# Designing a nanobody against L-malyl-CoA/beta-methylmalyl-CoA lyase

Target, L-malyl-CoA/beta-methylmalyl-CoA lyase from unclassified Alphaproteobacteria: MSFFNVKQTKTRLNRSELAVPGSSPDFFEKAAKSNTDVIFLDLEDSVAPDDKEKARTNIIKALNEINFGNKVISVRINGLDTHYMYRDVVDILEQGGERLDLIMIPKVGTDKDVYAVDMLVTQIEDKIKKKKK

Starting nanobody, numbered sequentially along the chain: QVQLQESGGGLVQAGGSLRLSCAASGSTEIPNFMDWDRQAPGKQRELVATINKDGEGIYADSVKGRFTISRDNAKNTVYLQMNSLKPEDTAVYYCNAWIKDSSGRVTDYWGQGTQVTVSS

Co-folded model of the target and the binder:
Amino acid sequence: MSFFNVKQTKTRLNRSELAVPGSSPDFFEKAAKSNTDVIFLDLEDSVAPDDKEKARTNIIKALNEINFGNKVISVRINGLDTHYMYRDVVDILEQGGERLDLIMIPKVGTDKDVYAVDMLVTQIEDKIKKKKK
Amino acid sequence: QVQLQESGGGLVQAGGSLRLSCAASGSTEIPNFMDWDRQAPGKQRELVATINKDGEGIYADSVKGRFTISRDNAKNTVYLQMNSLKPEDTAVYYCNAWIKDSSGRVTDYWGQGTQVTVSS
Repeated sequence: MSFFNVKQTKTRLNRSELAVPGSSPDFFEKAAKSNTDVIFLDLEDSVAPDDKEKARTNIIKALNEINFGNKVISVRINGLDTHYMYRDVVDILEQGGERLDLIMIPKVGTDKDVYAVDMLVTQIEDKIKKKKK
Repeated sequence: QVQLQESGGGLVQAGGSLRLSCAASGSTEIPNFMDWDRQAPGKQRELVATINKDGEGIYADSVKGRFTISRDNAKNTVYLQMNSLKPEDTAVYYCNAWIKDSSGRVTDYWGQGTQVTVSS
């Protein structure tokens, strides 16, 4: 059973959220100290293709090293139509999943997109649970 | 001592545009970030946009695509171009500067605010 929420994003809520490009790590500490409730670390639309792998590394480092306090930390992964998606999920959960609250799937084309990500998350969480024991 | 002075606020019709300016004085340091925040009556202050030293900006979802933050580091001035204004953009807009010293200590400086009113 997944301890992360995997949700389809249909409508943006008008709430105190701050979206930060994963390729711009100087904003991570700024966001952590800000008066926002939710920090949204982005690997997708705000990150150029050539920067997507570095952005993943930046986010993993931030999840382990920056004190985000009680804020909700979400990561938006790349879409299922890209070769980045599986590494986004695997690396972020295995290396930074302890702090992470949510994974966001970009503009979902079908309900099977959510199922595919949820299946992968579940398997990673099962592996982590066995290792912790 | 760093002082921030906002200008450019006023009354505008819905769909209109305004450009806010904020000049920082009293510091030789270029701020790590310069922000625009806003506070509507009865609501909490919220971040509208922030810009780093390199001119890269990030925005609240409610203004993305309509507002553009920019800065002139030589003048220690930050700007907010506000297009397609809506009545819900009505608020006092505050300029903020974040200076992080070599020890990692962050000091915030705030302006007095400028009123923006968008009439329907």

Nothing here is measured in a laboratory; every structure and outcome is a computed prediction.

## Binder residues around target Phe27 and Lys30

Design 1. With the starting nanobody as the template, or best design so far, what is the likely effect of p.Thr50Asp + p.Asn52Pro?

Result: Likely a large loss in binding. In the template's CDR2, Thr50 rests against target Phe27 and Lys30, while Asn52 touches Phe27 and hydrogen-bonds to target Asp26. The variant has no reliable predicted placement. Aspartate would put a charge beside an aromatic ring, and proline lacks asparagine's hydrogen-bonding groups, so either could be responsible.

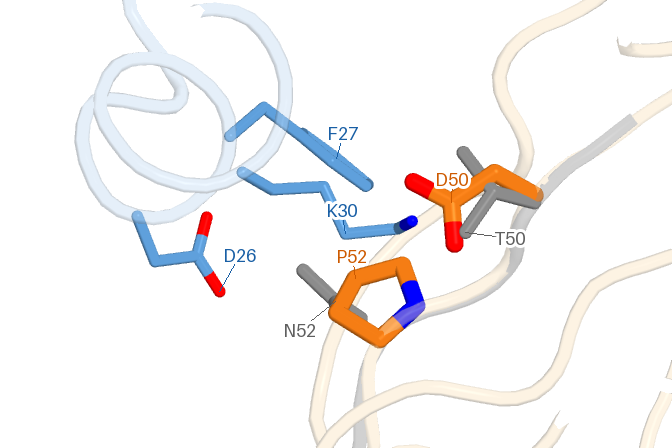
The p.Thr50Asp + p.Asn52Pro variant is laid onto the template's pose beside target Asp26, Phe27 and Lys30, with old side chains gray, new ones orange and target residues blue. These views use one predicted model apiece and draw its polar contacts as dashes; a bond that most other predictions lack is treated as absent in the text.

Design 2. Would the p.Thr50Phe + p.Lys100Leu variant outcompete the template for the target?

Result: No, it is predicted to lose. Phenylalanine may be too bulky for the spot where binder Thr50 meets target Phe27 and Lys30. In CDR3, leucine cannot keep the salt bridge from Lys100 to target Glu29. The new contacts are uncertain, and the two effects cannot be separated.

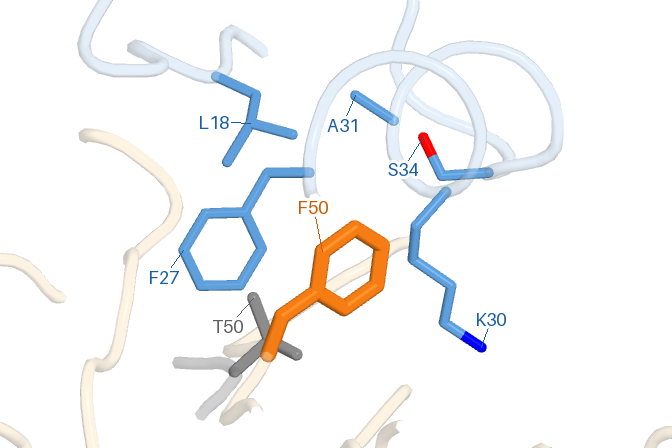
The p.Thr50Phe replacement is shown with target Leu18, Phe27, Lys30, Ala31 and Ser34.

Design 3. Does p.Phe33Asp + p.Thr50Phe weaken the interaction between binder and target?

Result: Yes, the predicted interaction is far weaker. Binder Phe33, in CDR1, lies against target Asp26, Phe27 and Lys30, sharing the last two with binder Thr50. No dependable complex emerges for the variant. Losing nonpolar surface at position 33, crowding position 50, or both could explain this.

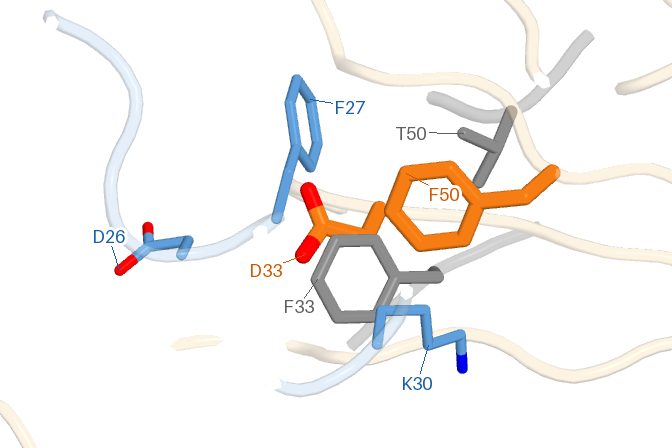
The p.Phe33Asp + p.Thr50Phe pair is shown with target Asp26, Phe27 and Lys30.

Design 4. Would p.Phe33Lys likely compromise the binder's hold on the target?

Result: Yes, the hold is predicted to suffer greatly. Removing the ring that meets target Asp26, Phe27 and Lys30 in favor of lysine is enough to leave the binder without a convincing placement. Lysine might in principle pair with Asp26, but its charge probably suits neither Phe27 nor the positive Lys30.

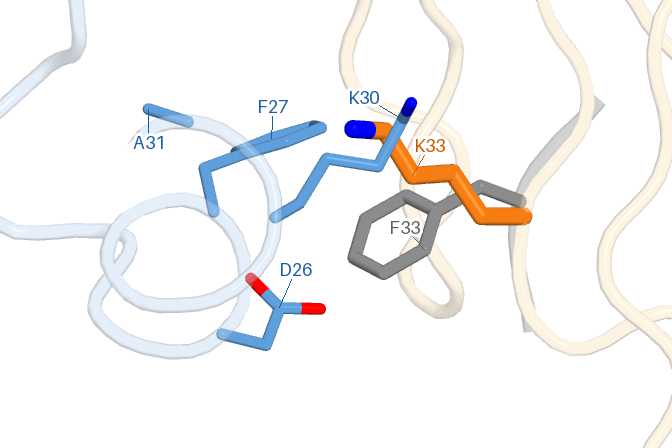
The p.Phe33Lys variant is laid onto the template's pose near target Asp26, Phe27, Lys30 and Ala31.

## CDR1 and CDR3

Design 5. What is the likely effect of p.Asp35Thr + p.Arg105Lys?

Result: A predicted gain in binding, and this design becomes the template. Asp35 in CDR1 forms a salt bridge with target Lys30, whereas threonine hydrogen-bonds to that lysine and nestles against it. Binder Asn96 also gains a hydrogen bond to Lys30, and framework Leu47 now reaches target Ser34.

Threonine's hydroxyl and methyl groups may suit lysine's charged tip and hydrocarbon stem. Position 105 in CDR3 has no lasting target contact before or after, so position 35 is the likelier cause, though it is not tested alone.

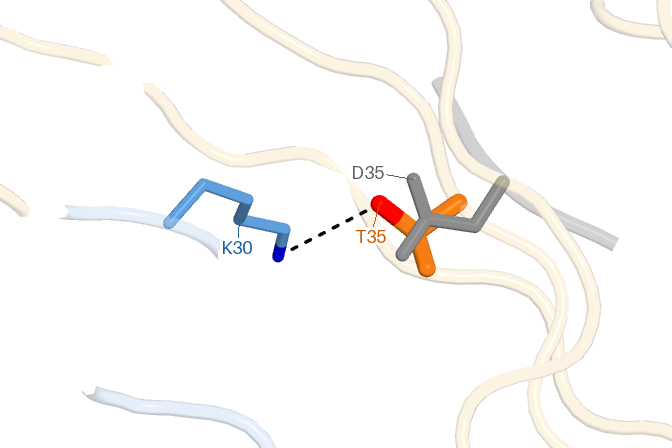
The p.Asp35Thr replacement is shown with target Lys30.

Design 6. Would the p.Asn32Asp + p.Val106Ile variant outcompete the template?

Result: Yes, it is predicted to, and both replacements are carried forward. Neither position 32 in CDR1 nor position 106 in CDR3 steadily touches the target, with the old side chain or the new. Binder Trp98 does recover a contact with target Lys33 seen in the starting nanobody. An indirect effect on loop shape is possible, but the contacts do not establish a cause.

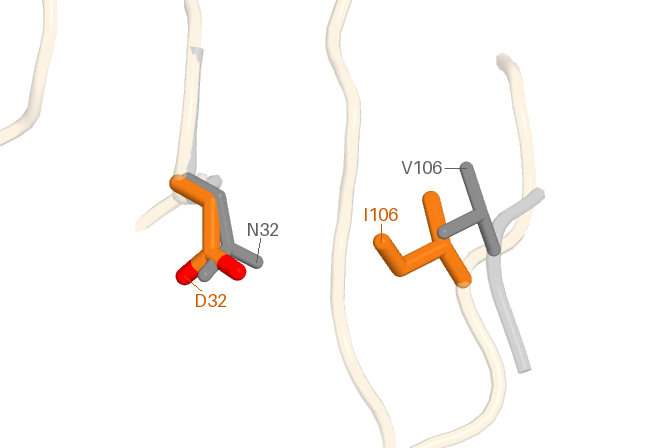
The p.Asn32Asp + p.Val106Ile pair is shown, with no target residue close enough to draw.

Design 7. Does p.Phe33Lys + p.Thr35Tyr weaken the interaction?

Result: Yes, the computed interaction weakens sharply. The variant gives up Phe33, which covers target Asp26, Phe27 and Lys30, and Thr35, which hydrogen-bonds to Lys30. Its own contacts cannot be assigned. Lysine at position 33 already does badly alone in design 4, so this says little about tyrosine at 35.

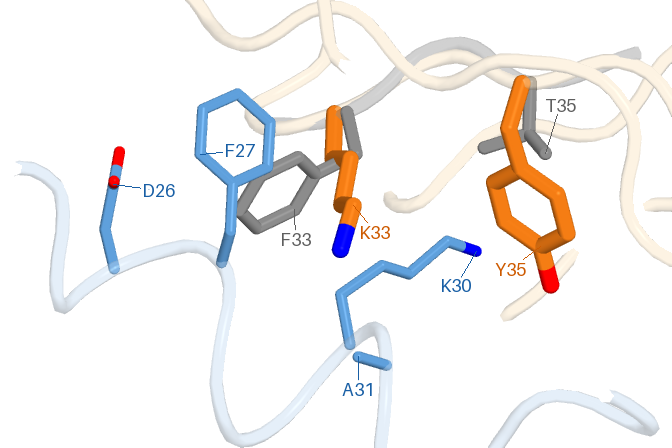
The p.Phe33Lys + p.Thr35Tyr variant is overlaid on the template's pose beside target Asp26, Phe27, Lys30 and Ala31.

## CDR2 and CDR1 along the target's strand and helix

Design 8. Would p.Thr35Asn + p.Ile58Phe likely compromise the binder's hold?

Result: Yes, a much poorer hold is expected. In the template, Ile58 of CDR2 spans target Leu18 and Val20 on the strand and Phe27 on the helix. The variant cannot be placed with confidence. Phenylalanine is also hydrophobic, but its broad ring may fit poorly. Asparagine at binder position 35 may also disturb the contact with target Lys30.

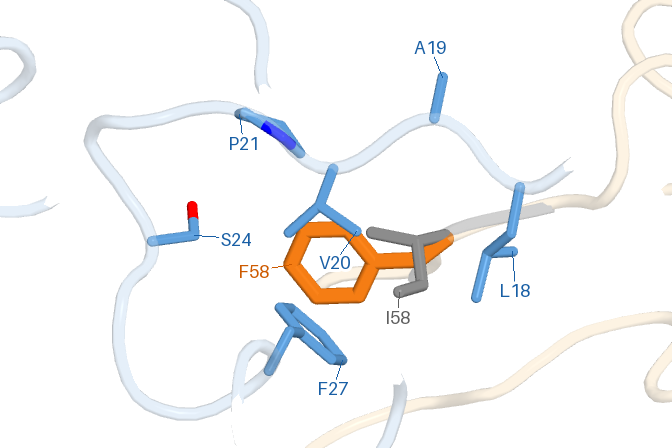
The p.Ile58Phe replacement is laid onto the template's pose near target Leu18, Val20, Pro21 and Phe27.

Design 9. What is the likely effect of p.Thr35Ile + p.Glu56Asn?

Result: A predicted loss in binding. In the template, Thr35 hydrogen-bonds to target Lys30. Glu56 of CDR2 hydrogen-bonds to target Ser24 and leans on Phe27, despite the like charge of target Asp26 nearby. The variant sits differently, with Ile35 only grazing target Leu18 and Asn56 meeting target Ser46. Losing the two hydrogen bonds may outweigh any relief of repulsion, though the changed pose makes this hard to judge.

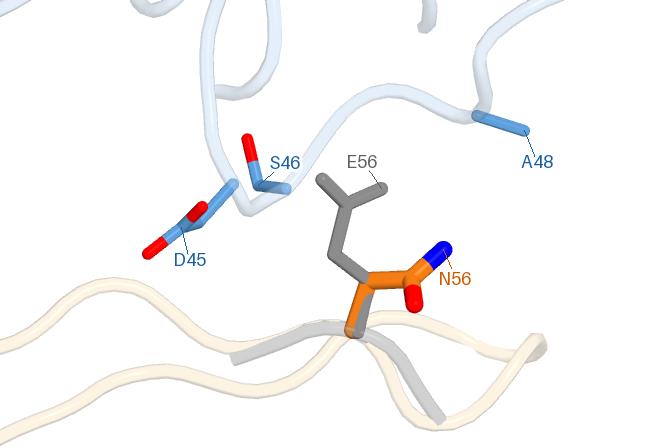
The p.Glu56Asn replacement is shown near target Asp45, Ser46 and Ala48, with the template laid onto the new pose.

Design 10. Would the p.Ile51Glu + p.Ile58Ser variant outcompete the template?

Result: No, it is predicted to lose by a wide margin. In CDR2, Ile51 only brushes target Phe27, while Ile58 fits against target Leu18, Val20 and Phe27. The variant yields no trustworthy pose. Small, polar serine probably cannot cover that hydrophobic patch, and glutamate at 51 may unsettle the binder's own structure.

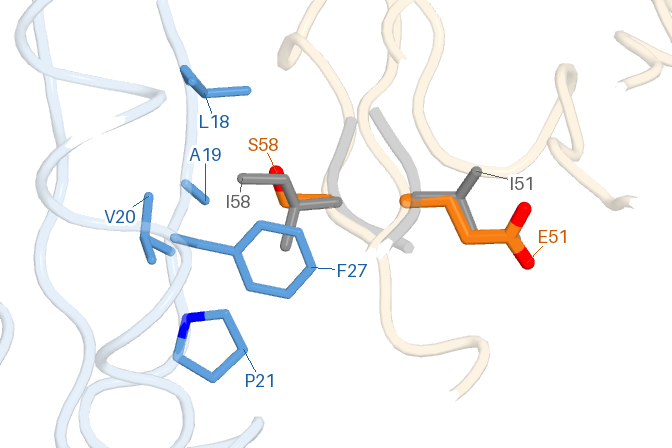
The p.Ile51Glu + p.Ile58Ser variant is overlaid on the template's pose near target Leu18, Val20, Pro21 and Phe27.

## The binder's contacts with the target helix

Design 11. Does p.Thr50Glu weaken the interaction?

Result: Yes, the modelled interaction is much weaker. Binder Thr50 sits against target Phe27 and Lys30, so glutamate might seem well placed for a salt bridge. Yet no reliable complex appears. Together with the aspartate and phenylalanine designs, this suggests a snug site that prefers a small, uncharged side chain.

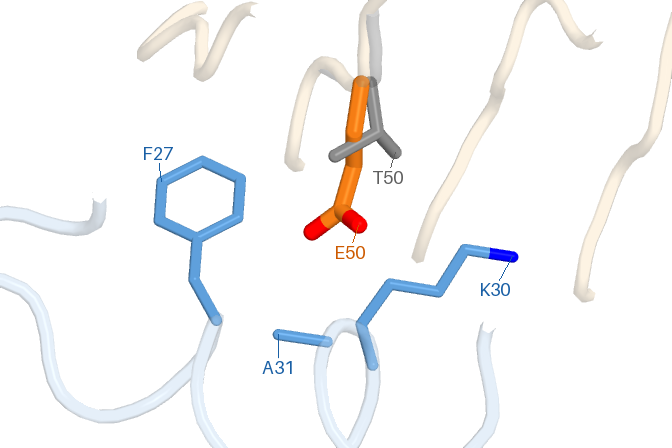
The p.Thr50Glu variant is laid onto the template's pose beside target Phe27, Lys30 and Ala31.

Design 12. Would p.Phe33Glu + p.Thr35Tyr likely compromise the binder's hold?

Result: Yes, the predicted hold is severely compromised. Glutamate would replace the binder's nonpolar ring with a negative charge beside target Asp26 and Phe27. Tyrosine could crowd target Lys30 where the compact Thr35 fits. With two replacements and no dependable placement, both reasons remain inferences.

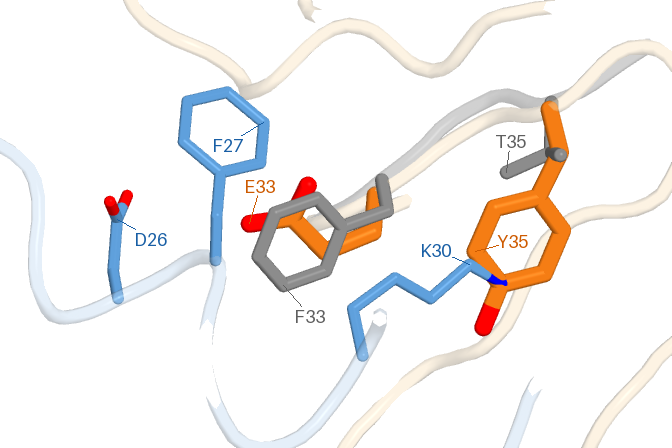
The p.Phe33Glu + p.Thr35Tyr variant is overlaid on the template's pose beside target Asp26, Phe27 and Lys30.

Design 13. What is the likely effect of p.Phe33Tyr?

Result: A large predicted loss in binding. Tyrosine adds only a hydroxyl to the ring that meets target Asp26, Phe27 and Lys30, yet the binder's position becomes uncertain. The site may lack room for that group or a hydrogen-bond partner to satisfy it.

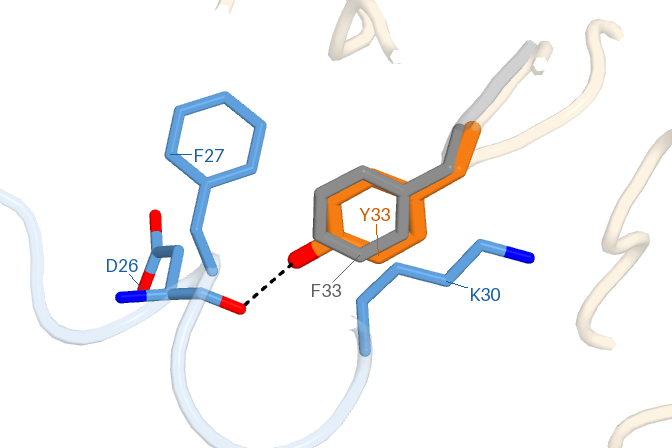
The p.Phe33Tyr replacement is shown with target Asp26, Phe27 and Lys30.

Design 14. Would the p.Phe33Leu variant outcompete the template?

Result: Yes, it is expected to, and it becomes the template. Leucine keeps the contacts with target Phe27 and Lys30 and drops the one with Asp26. Binder Leu47 now touches Lys30, while binder Thr35 loses its hydrogen bond to that lysine and Thr50 its contact with it. A compact nonpolar side chain seems to suit position 33, consistent with the losses for tyrosine and charged residues. The Thr35 hydrogen bond appears dispensable here.

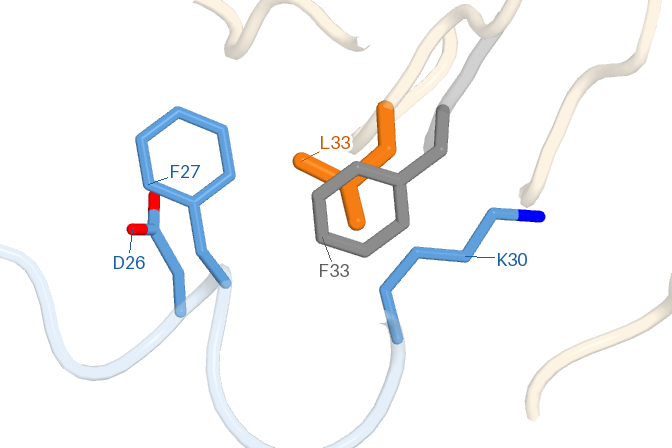
The p.Phe33Leu replacement is shown with target Asp26, Phe27 and Lys30.

Design 15. Does p.Gly57Ser weaken the interaction?

Result: No, the predicted interaction is essentially unaffected, and the template keeps glycine. Either residue at this CDR2 position only skims target Phe27, so a small added side chain probably has little to gain or disturb.

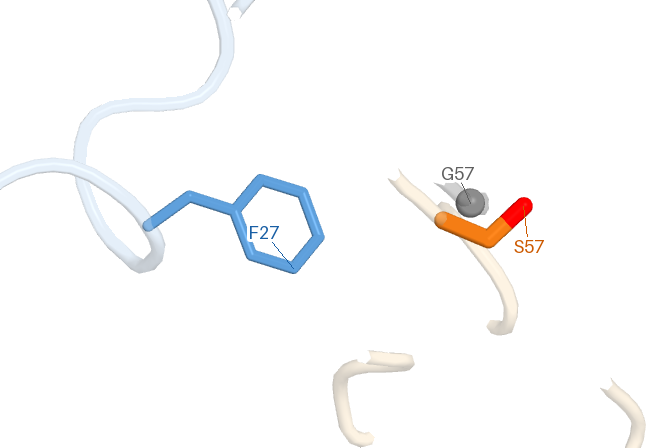
The p.Gly57Ser replacement is shown with target Phe27.

## The whole interface

The best overall is design 14, carrying p.Asn32Asp + p.Phe33Leu + p.Asp35Thr + p.Arg105Lys + p.Val106Ile. It is predicted to bind far better than the starting nanobody, with moderate confidence in the modelled interface.

Its sequence: QVQLQESGGGLVQAGGSLRLSCAASGSTEIPDLMTWDRQAPGKQRELVATINKDGEGIYADSVKGRFTISRDNAKNTVYLQMNSLKPEDTAVYYCNAWIKDSSGKITDYWGQGTQVTVSS

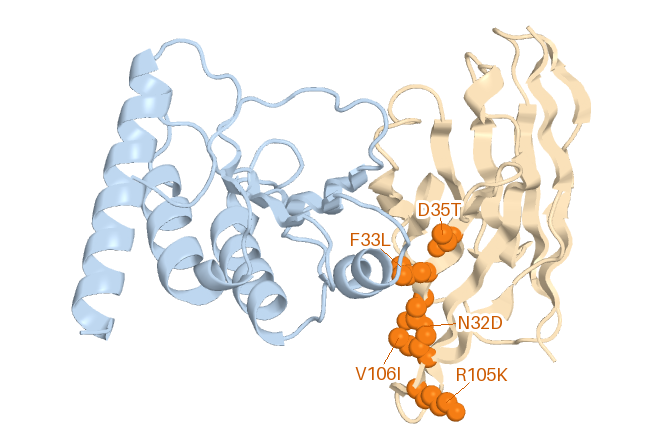
The whole final complex is shown with the target pale blue, the binder pale orange and side chains that differ from the start as orange spheres.

The predictions favor a binder that surrounds target Phe27 and Lys30 with closely fitting, mostly uncharged side chains. That means a compact hydrophobic residue such as leucine at binder position 33 and small, neutral threonines at 35 and 50. Aliphatic Ile58 covers target Leu18, Val20, Pro21 and Phe27. Binder Leu47 and Trp98, neither varied here, add further packing around Lys30.

Polar contacts complete the modelled site. Binder Asn52, Glu56 and Asn96 hydrogen-bond to target Asp26, Ser24 and Lys30, respectively, and framework Arg45 and Asp61 form backbone hydrogen bonds with target Asn35 and Glu17.

The clearest things to avoid are lysine or tyrosine at binder position 33 and glutamate at 50, each tested alone. Paired replacements also argue, less firmly, against acidic residues at 33, larger side chains at 35 or 50, and phenylalanine or serine at 58. Although the target helix is rich in charges, the predictions favor nonpolar fit at its center over added charged partners.